# Fitting a minibinder to a DUF1937 surface

How can a small helical protein cover exposed aromatic side chains while also accommodating the charges around them? That is the problem posed by this site on a DUF1937 domain-containing protein. All structures and binding effects described here come from computation, and none is a laboratory measurement.

Target sequence: MRHEVINWGVLFAPEVRDRWEGRVFFGAGPATVAKFTAGDAPAYLASPYTKIAQRGGKWAYDLSLAASAQAAREMGRLARCGVSAISPIVQSAEIVHFERALAAAGQMLDPLDANFWESWCRPLLNVSCAVVVPDIDGWAQSDGVFREVMWTLQETQRPVFFYAEARHD

Starting binder, 84 residues: MKDYMKKILDKKLPDVDESFKEEFSEAYEKFEELRKKYEKEGFTEKNLRIMMRIIKKIEKALDNKDVEALKALIKEIKEEHKKA

The predicted pose of the binder on its target:
Amino acid sequence: MRHEVINWGVLFAPEVRDRWEGRVFFGAGPATVAKFTAGDAPAYLASPYTKIAQRGGKWAYDLSLAASAQAAREMGRLARCGVSAISPIVQSAEIVHFERALAAAGQMLDPLDANFWESWCRPLLNVSCAVVVPDIDGWAQSDGVFREVMWTLQETQRPVFFYAEARHD
Amino acid sequence: MKDYMKKILDKKLPDVDESFKEEFSEAYEKFEELRKKYEKEGFTEKNLRIMMRIIKKIEKALDNKDVEALKALIKEIKEEHKKA
């Protein structure tokens, strides 16, 4: 499924709230996720990459390292709670970082090729039992995160866990 | 849309005064206005957190049958709606 415009408002619309009752969790954490994923299928960590891994429209290796590190940190938190997870960002970033380190002229996979990486991620998303959206700066502006959440809610019965929550009062 | 929250209140809080159910349903309509405004402007992470906080509190209050929490939510929703 393709969405051209991010619209998180759908999470709060009454008609879709009824459809998705009991599947959307806000202010969750790894311990909450563990209650739903102590089985044979992994959780899917949906974290931002493309928009936060570039500077002036060009891929930036240091920002890619930071995006991967943020995802890896959240993977560690899940692991400590006994949750097996897949992070397409940790996996794909390592691929392109390794190819960069071995530098062959013209051979590096394009880190910003959204269509390629979306197709590459699809089987990983398909085998997962839940989607986890960590509170990493830029998550709300990530097209990939939005599409992965929408596909999960629209095409499956699986839960989605957002770590984000207002911390006032 | 008006009927949505009223149906939930009738199901989860059948013994609560109808005047209160109407008052909270009106506050919920202001929450819906806030959602539509943010959709039109584009959601920021800040505005998403506000929406997530309010909806989580509503769900918790309904599950716990916590009328005092719902009363506090009327004020919180009206305040956020006014700021917007």
């Amino acid at each position: 499924m393709r969405h051209e415009v991010i619209n998180w408002g759908v999470l709060f619309a009454p008609e879709v709230r009824d459809r998705w009752e009991g599947r959307v969790f806000f202010g969750a954490g790894p311990a909450t996720v563990a209650k739903f994923t102590a089985g044979d299928a992994p959780a899917y960590l949906a974290s931002p990459y493309t928009k936060i891994a570039q500077r002036g429209g060009k891929w930036a290796y240091d920002l890619s390292l930071a995006a991967s590190a943020q995802a890896a940190r959240e993977m560690g938190r899940l692991a400590r709670c006994g949750v097996s997870a897949i992070s397409p960002i940790v996996q794909s970033a390592e691929i392109v970082h390794f190819e960069r380190a071995l530098a062959a002229a013209g051979q590096m996979l394009d880190p910003l090729d959204a269509n390629f990486w979306e197709s590459w991620c699809r089987p990983l998303l398909n085998v997962s039992c839940a989607v986890v959206v960590p509170d990493i700066d830029g998550w709300a502006q990530s097209d990939g995160v939005f599409r992965e959440v929408m596909w999960t809610l629209q095409e499956t019965q699986r839960p989605v866990f957002f770590y984000a929550e207002a911390r006032h009062d | 849309m008006k009927d949505y929250m009223k149906k939930i209140l009738d199901k989860k809080l059948p013994d609560v005064d109808e005047s209160f159910k109407e008052e909270f349903s009106e506050a919920y309509e202001k929450f819906e206005e806030l959602r539509k405004k943010y959709e039109k402007e584009g959601f920021t992470e800040k505005n998403l957190r506000i929406m997530m906080r309010i909806i989580k509190k509503i769900e918790k209050a309904l599950d716990n049958k916590d009328v005092e929490a719902l009363k506090a939510l009327i004020k919180e929703i009206k305040e956020e709606h006014k700021k917007a």

The starting binder lays its second and third helices over target Trp8, Phe12, Phe26 and Trp139. Nearby are the target's basic Arg17 and acidic Asp135, Asp137 and Glu165. Each design makes its changes to the best binder so far, the incumbent, and is compared with it.

## Design 1

In what direction, if any, does E45Q+E59D move predicted binding?

Result: Upward, and this design becomes the incumbent. Binder Glu45, on helix 3, sits near the like charge of target Asp137. Neutral glutamine packs against that aspartate and still hydrogen-bonds to the backbone of target Gly138 and Trp139. The shorter Asp59 keeps the binder's salt bridge to target Arg17. Relief of repulsion is a plausible explanation, though neither change is tested alone.

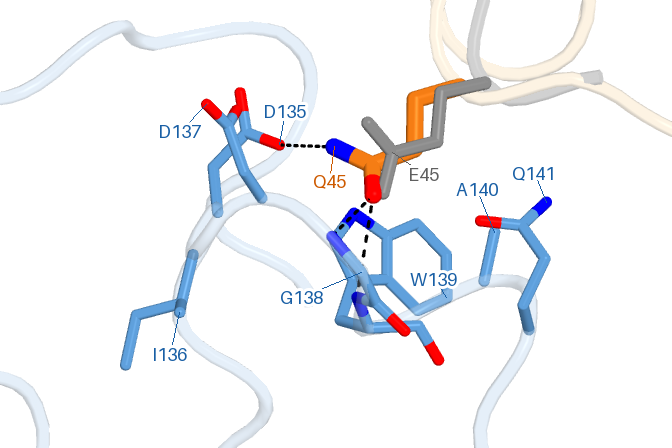
E45Q beside target Asp137, Gly138 and Trp139, with the old side chain gray, the new one orange and target residues blue. Only one of the repeated predictions is pictured each time, with dashes for its possible hydrogen bonds; the text goes by what most predictions agree on, which may be fewer bonds.

## Design 2

How does E39T+D59E rate as a modification to binding?

Result: Very harmful, the prediction suggests. Binder Glu39, on helix 2, rests against target Asn7 and Gly9, but the variant cannot be placed reliably. Since the starting binder accommodates Glu59, suspicion falls on the short, branched threonine.

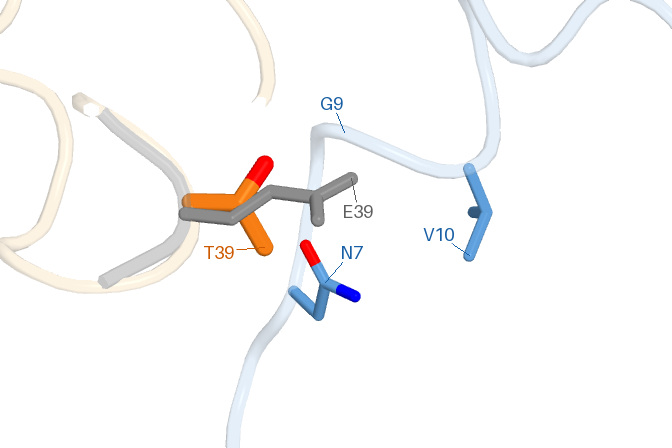
E39T near target Asn7 and Gly9, laid onto the earlier pose.

## Design 3

Is the binder worse than the incumbent after Y4Q+R53H?

Result: Yes, it is predicted to bind worse. On the binder's first helix, Gln4 touches target Pro14 as tyrosine does, and Met1 joins it. Binder His53 hydrogen-bonds to target Glu165, which arginine only grazes. These gains do not explain the decline, although glutamine may cover proline less well than an aromatic ring.

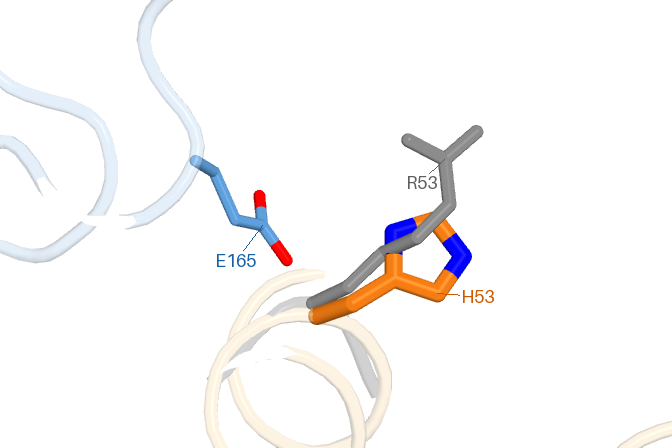
R53H beside target Glu165.

## Design 4

Consider M52K+D59E. Does it raise, lower or preserve predicted binding?

Result: It lowers it sharply, leaving no dependable binding arrangement. Binder Met52 reaches from helix 3 into a hydrophobic cluster of target Phe12, Phe26, Trp139, Phe162 and Ala164. Burying a charged lysine there is probably costly, whereas Glu59 merely restores the starting residue.

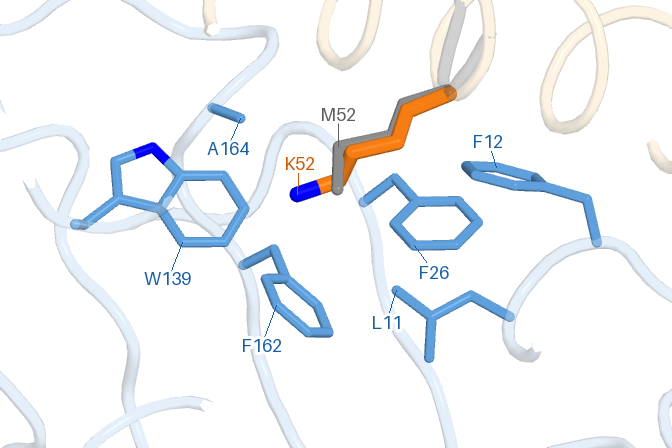
M52K among target Phe12, Phe26, Trp139 and Phe162, laid onto the earlier pose.

## Design 5

Is E32R+L48V likely to make the binder stickier?

Result: No, likely far less sticky. In the incumbent, Glu32 lies against target Pro14, and Leu48 fits among target Trp8, Phe12 and Trp139. The variant docks differently: Arg32 hydrogen-bonds to the backbone of target Ala38, while Val48 meets target Phe25, Phe36 and Pro159. Valine may be too short for the original pocket, but the charge reversal could also contribute.

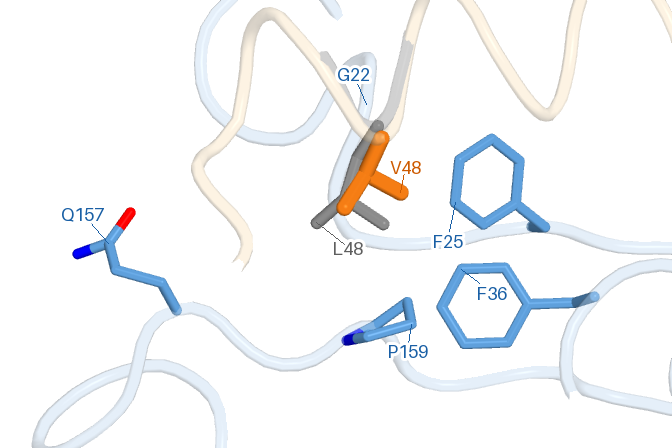
L48V near target Phe25, Phe36 and Pro159, with the old binder laid onto the new pose.

## Design 6

Which way, if at all, does L48I+R49E shift predicted binding?

Result: Downward. Binder Ile48 keeps target Trp8 and Trp139 but loses Phe12, suggesting that branching near the backbone fits less well. Next door, Glu49 replaces the binder's salt bridge to target Asp135 with a like-charge approach. Either could account for the decline.

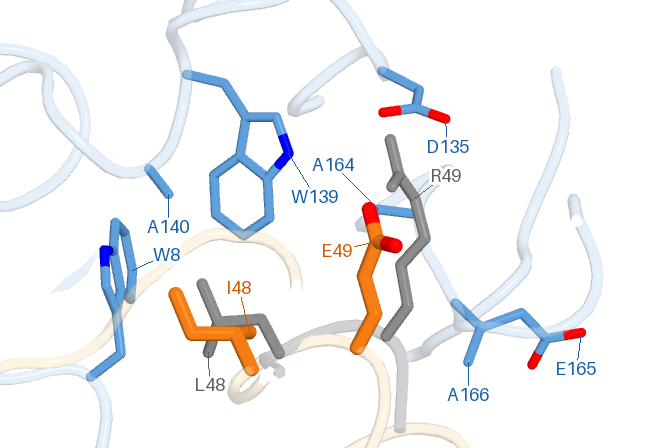
L48I+R49E near target Trp8, Asp135 and Trp139.

## Design 7

How does Y4L+F43Y rate for binding?

Result: Strongly harmful, most likely. Binder Leu4 still touches target Pro14, now joined by Met1. In the loop before helix 3, Tyr43 retains phenylalanine's contacts with target Trp8 and Gly9 and its backbone hydrogen bond to target Gln141. Binder Glu39 trades contact with target Gly9 for a hydrogen bond to Asn7. Such small shifts leave the large drop unexplained.

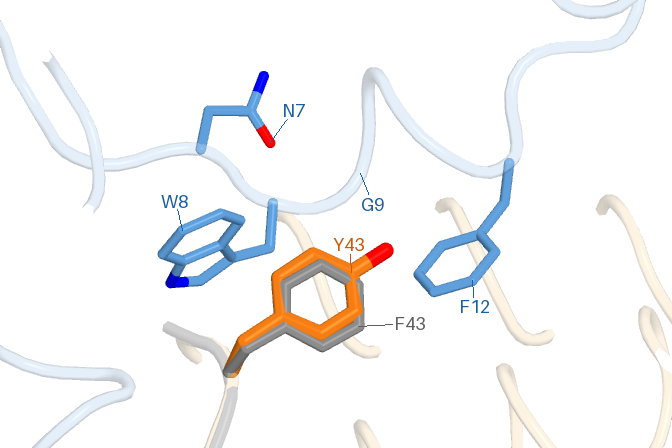
F43Y beside target Trp8 and Gly9.

## Design 8

Does Q45E+K56S leave a worse binder than the incumbent?

Result: Yes, weaker binding is predicted. Binder Glu45 brings negative charge near target Asp135 and Asp137 and loses glutamine's hydrogen bonds to the target backbone. Binder Lys56, on helix 3, forms a salt bridge with target Glu165, lies along target Phe26 and hydrogen-bonds to its backbone. Serine only brushes Phe26, so both changes plausibly cost something.

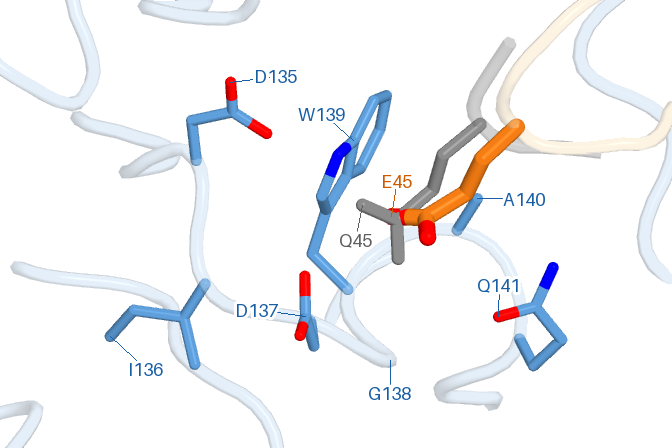
Q45E beside target Asp135 and Asp137.

## Design 9

Does Q45E+M51R raise, lower or preserve predicted binding?

Result: It lowers it greatly, and the binder's placement becomes uncertain. Binder Met51 covers target Phe12, a nonpolar setting that probably disfavors arginine. Glu45 returns an acid to an acidic loop, but it permits docking in other designs, making Arg51 the likelier source of the extra damage.

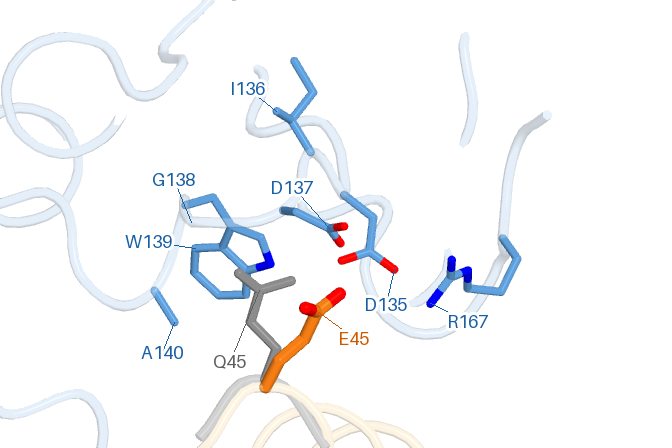
Q45E near target Asp135 and Asp137, laid onto the earlier pose.

## Design 10

Is R35E+I55M likely to make the binder stickier?

Result: No, likely much less sticky, with no trustworthy complex. Binder Arg35 stretches from helix 2 across target Gly9, Phe12 and Ala13, and Ile55 touches target Phe12, Arg17 and Phe26. Glutamate may lack the reach to replace arginine, though the methionine's share is unknown.

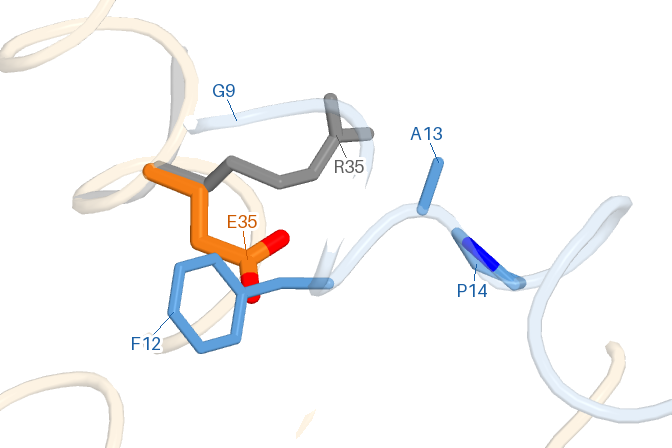
R35E near target Gly9, Phe12 and Ala13, laid onto the earlier pose.

## Design 11

In what direction does Y4V+K56W move predicted binding?

Result: Downward. Binder Val4 still meets target Pro14. Binder Trp56 keeps contact with target Phe26 but loses lysine's backbone hydrogen bond and its salt bridge to target Glu165. Together with the serine variant, this suggests that lysine's charged tip matters.

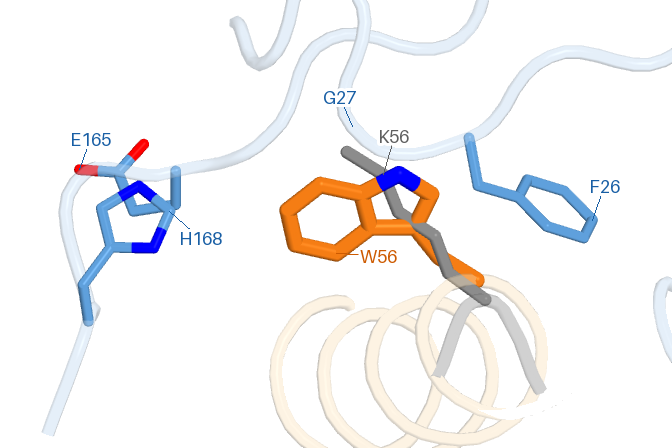
K56W beside target Phe26 and Glu165.

## Design 12

How does F43M+R53Y rate as a modification?

Result: Very harmful to binding, most likely. Binder Met43 scarcely reaches target Trp8 and Gly9, and the backbone hydrogen bond to target Gln141 disappears. Binder Tyr53 finds target Ala166 and Arg167, but Arg35, Glu39 and Gln45 lose their links to target Gly9, Asn7 and Gly138, respectively. The phenyl ring may brace this end of the interface.

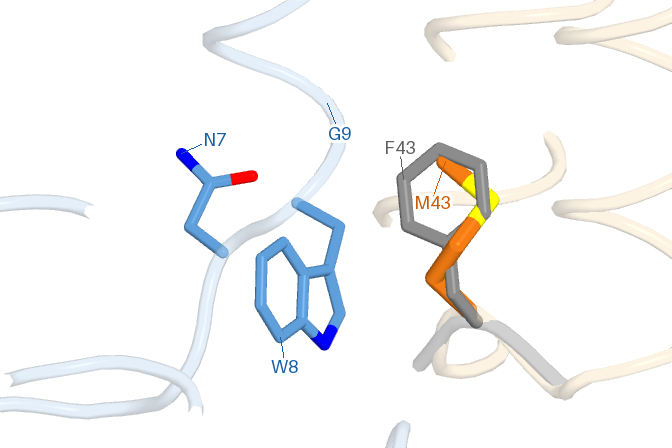
F43M beside target Trp8 and Gly9.

## Design 13

Is the binder worse than the incumbent after E39S+F43L?

Result: Yes, far worse by prediction, and no convincing docking emerges. Both changes shrink binder side chains that cover the target's Asn7 to Gly9 stretch. Lost coverage is a reasonable inference, but their effects cannot be separated.

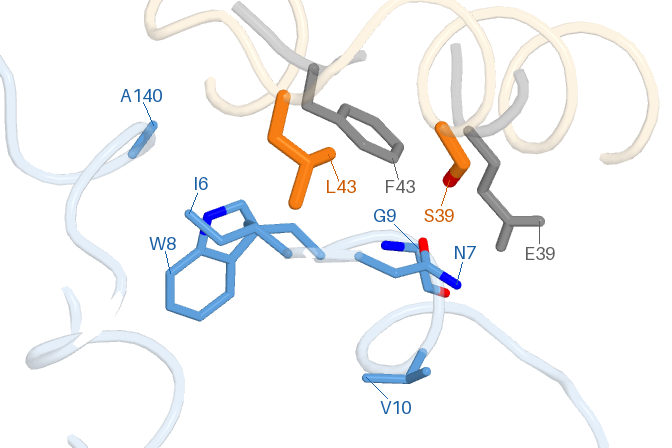
E39S+F43L near target Asn7, Trp8 and Gly9, laid onto the earlier pose.

## Design 14

Consider R49Q+M52K. Does predicted binding rise, fall or hold?

Result: It falls steeply, with no reliable placement. Binder Gln49 lacks the charge that pairs arginine with target Asp135, while Lys52 again brings charge to the target's aromatic cluster. Both Lys52 designs fare very poorly, consistent with a need for a nonpolar side chain.

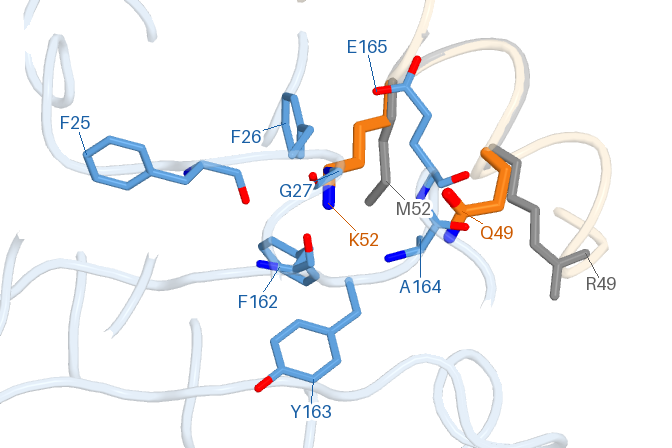
R49Q+M52K near target Phe26, Phe162 and Glu165, laid onto the earlier pose.

## Design 15

Is R35Y+I55G likely to make the binder stickier?

Result: No, likely far less sticky, and the bound arrangement is unresolved. Rigid tyrosine may not follow binder Arg35's path across target Gly9, Phe12 and Ala13. Binder Gly55 offers no side chain to target Phe12, Arg17 or Phe26, and may also destabilize helix 3.

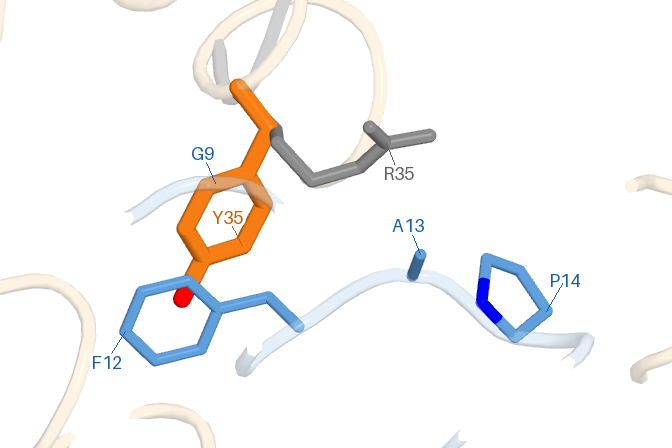
R35Y near target Gly9, Phe12 and Ala13, laid onto the earlier pose.

## Design 16

Which way does Y4R+R49Q move predicted binding?

Result: Sharply downward, without a credible complex. Binder Arg4 replaces the ring against target Pro14 with a charged chain, and Gln49 cannot form the salt bridge to target Asp135. Every design lacking binder Arg49 declines, although each carries another change too.

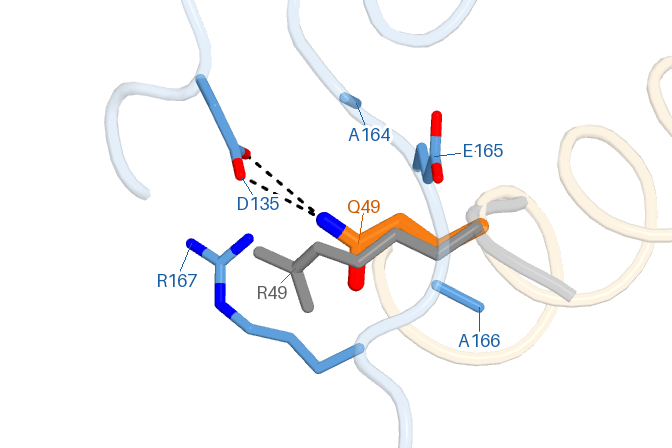
R49Q near target Asp135, Glu165 and Arg167.

## Design 17

How does N47S+I55Q rate for binding?

Result: Beneficial, most likely, and this design becomes the incumbent. Binder position 47 has no persistent target contact as either asparagine or serine. Binder Gln55 touches target Phe12, Arg17 and Phe26, just as isoleucine does. An amide may suit this boundary between aromatic and charged groups, but the contacts do not explain the gain or show which change supplies it.

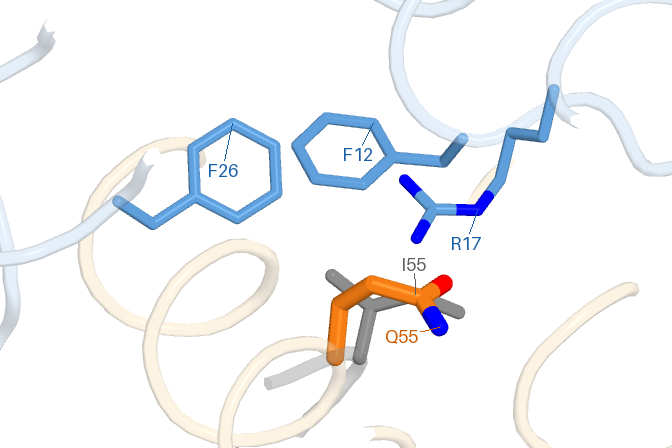
I55Q beside target Phe12, Arg17 and Phe26.

## The final binder

Design 17 is the best overall. It carries E45Q+N47S+I55Q+E59D, has a confidently modelled interface and is predicted to bind far better than the starting binder.

Final sequence: MKDYMKKILDKKLPDVDESFKEEFSEAYEKFEELRKKYEKEGFTQKSLRIMMRIQKKIDKALDNKDVEALKALIKEIKEEHKKA

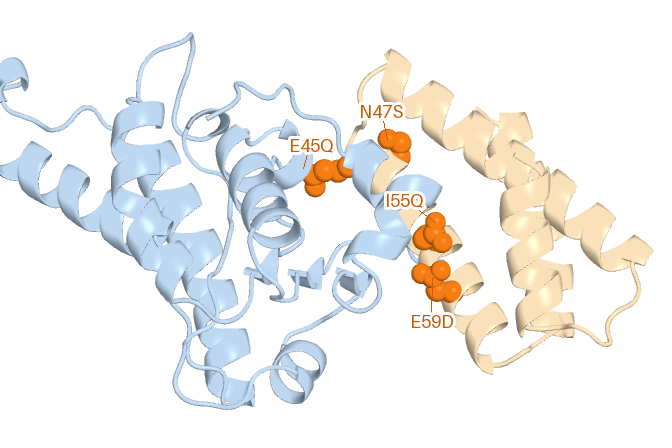
The final complex, with the target pale blue, the binder pale orange and side chains that differ from the start as orange spheres.

## What this target wants

Because the changes come in pairs, preferences at single positions remain inferences. The predictions favor a nonpolar center of binder Leu48, Met51 and Met52 over target Phe12 and its aromatic neighbors. They also favor binder Phe43 against target Trp8 and Gly9, the long Arg35 and Glu39 beside Gly9, and Tyr4 against Pro14.

Around that center, they favor complementary charges: binder Arg49 with target Asp135, Lys56 with Glu165, and Asp59 with Arg17. Neutral binder Gln45 suits the target's acidic loop, and Gln55 is accommodated where the aromatic patch meets Arg17.

The predictions argue against charge at binder positions 51 and 52, acids at 45 and 49, and loss of the lysine at 56. Even conservative replacements of Leu48 or Phe43 appear only in designs predicted to bind less well.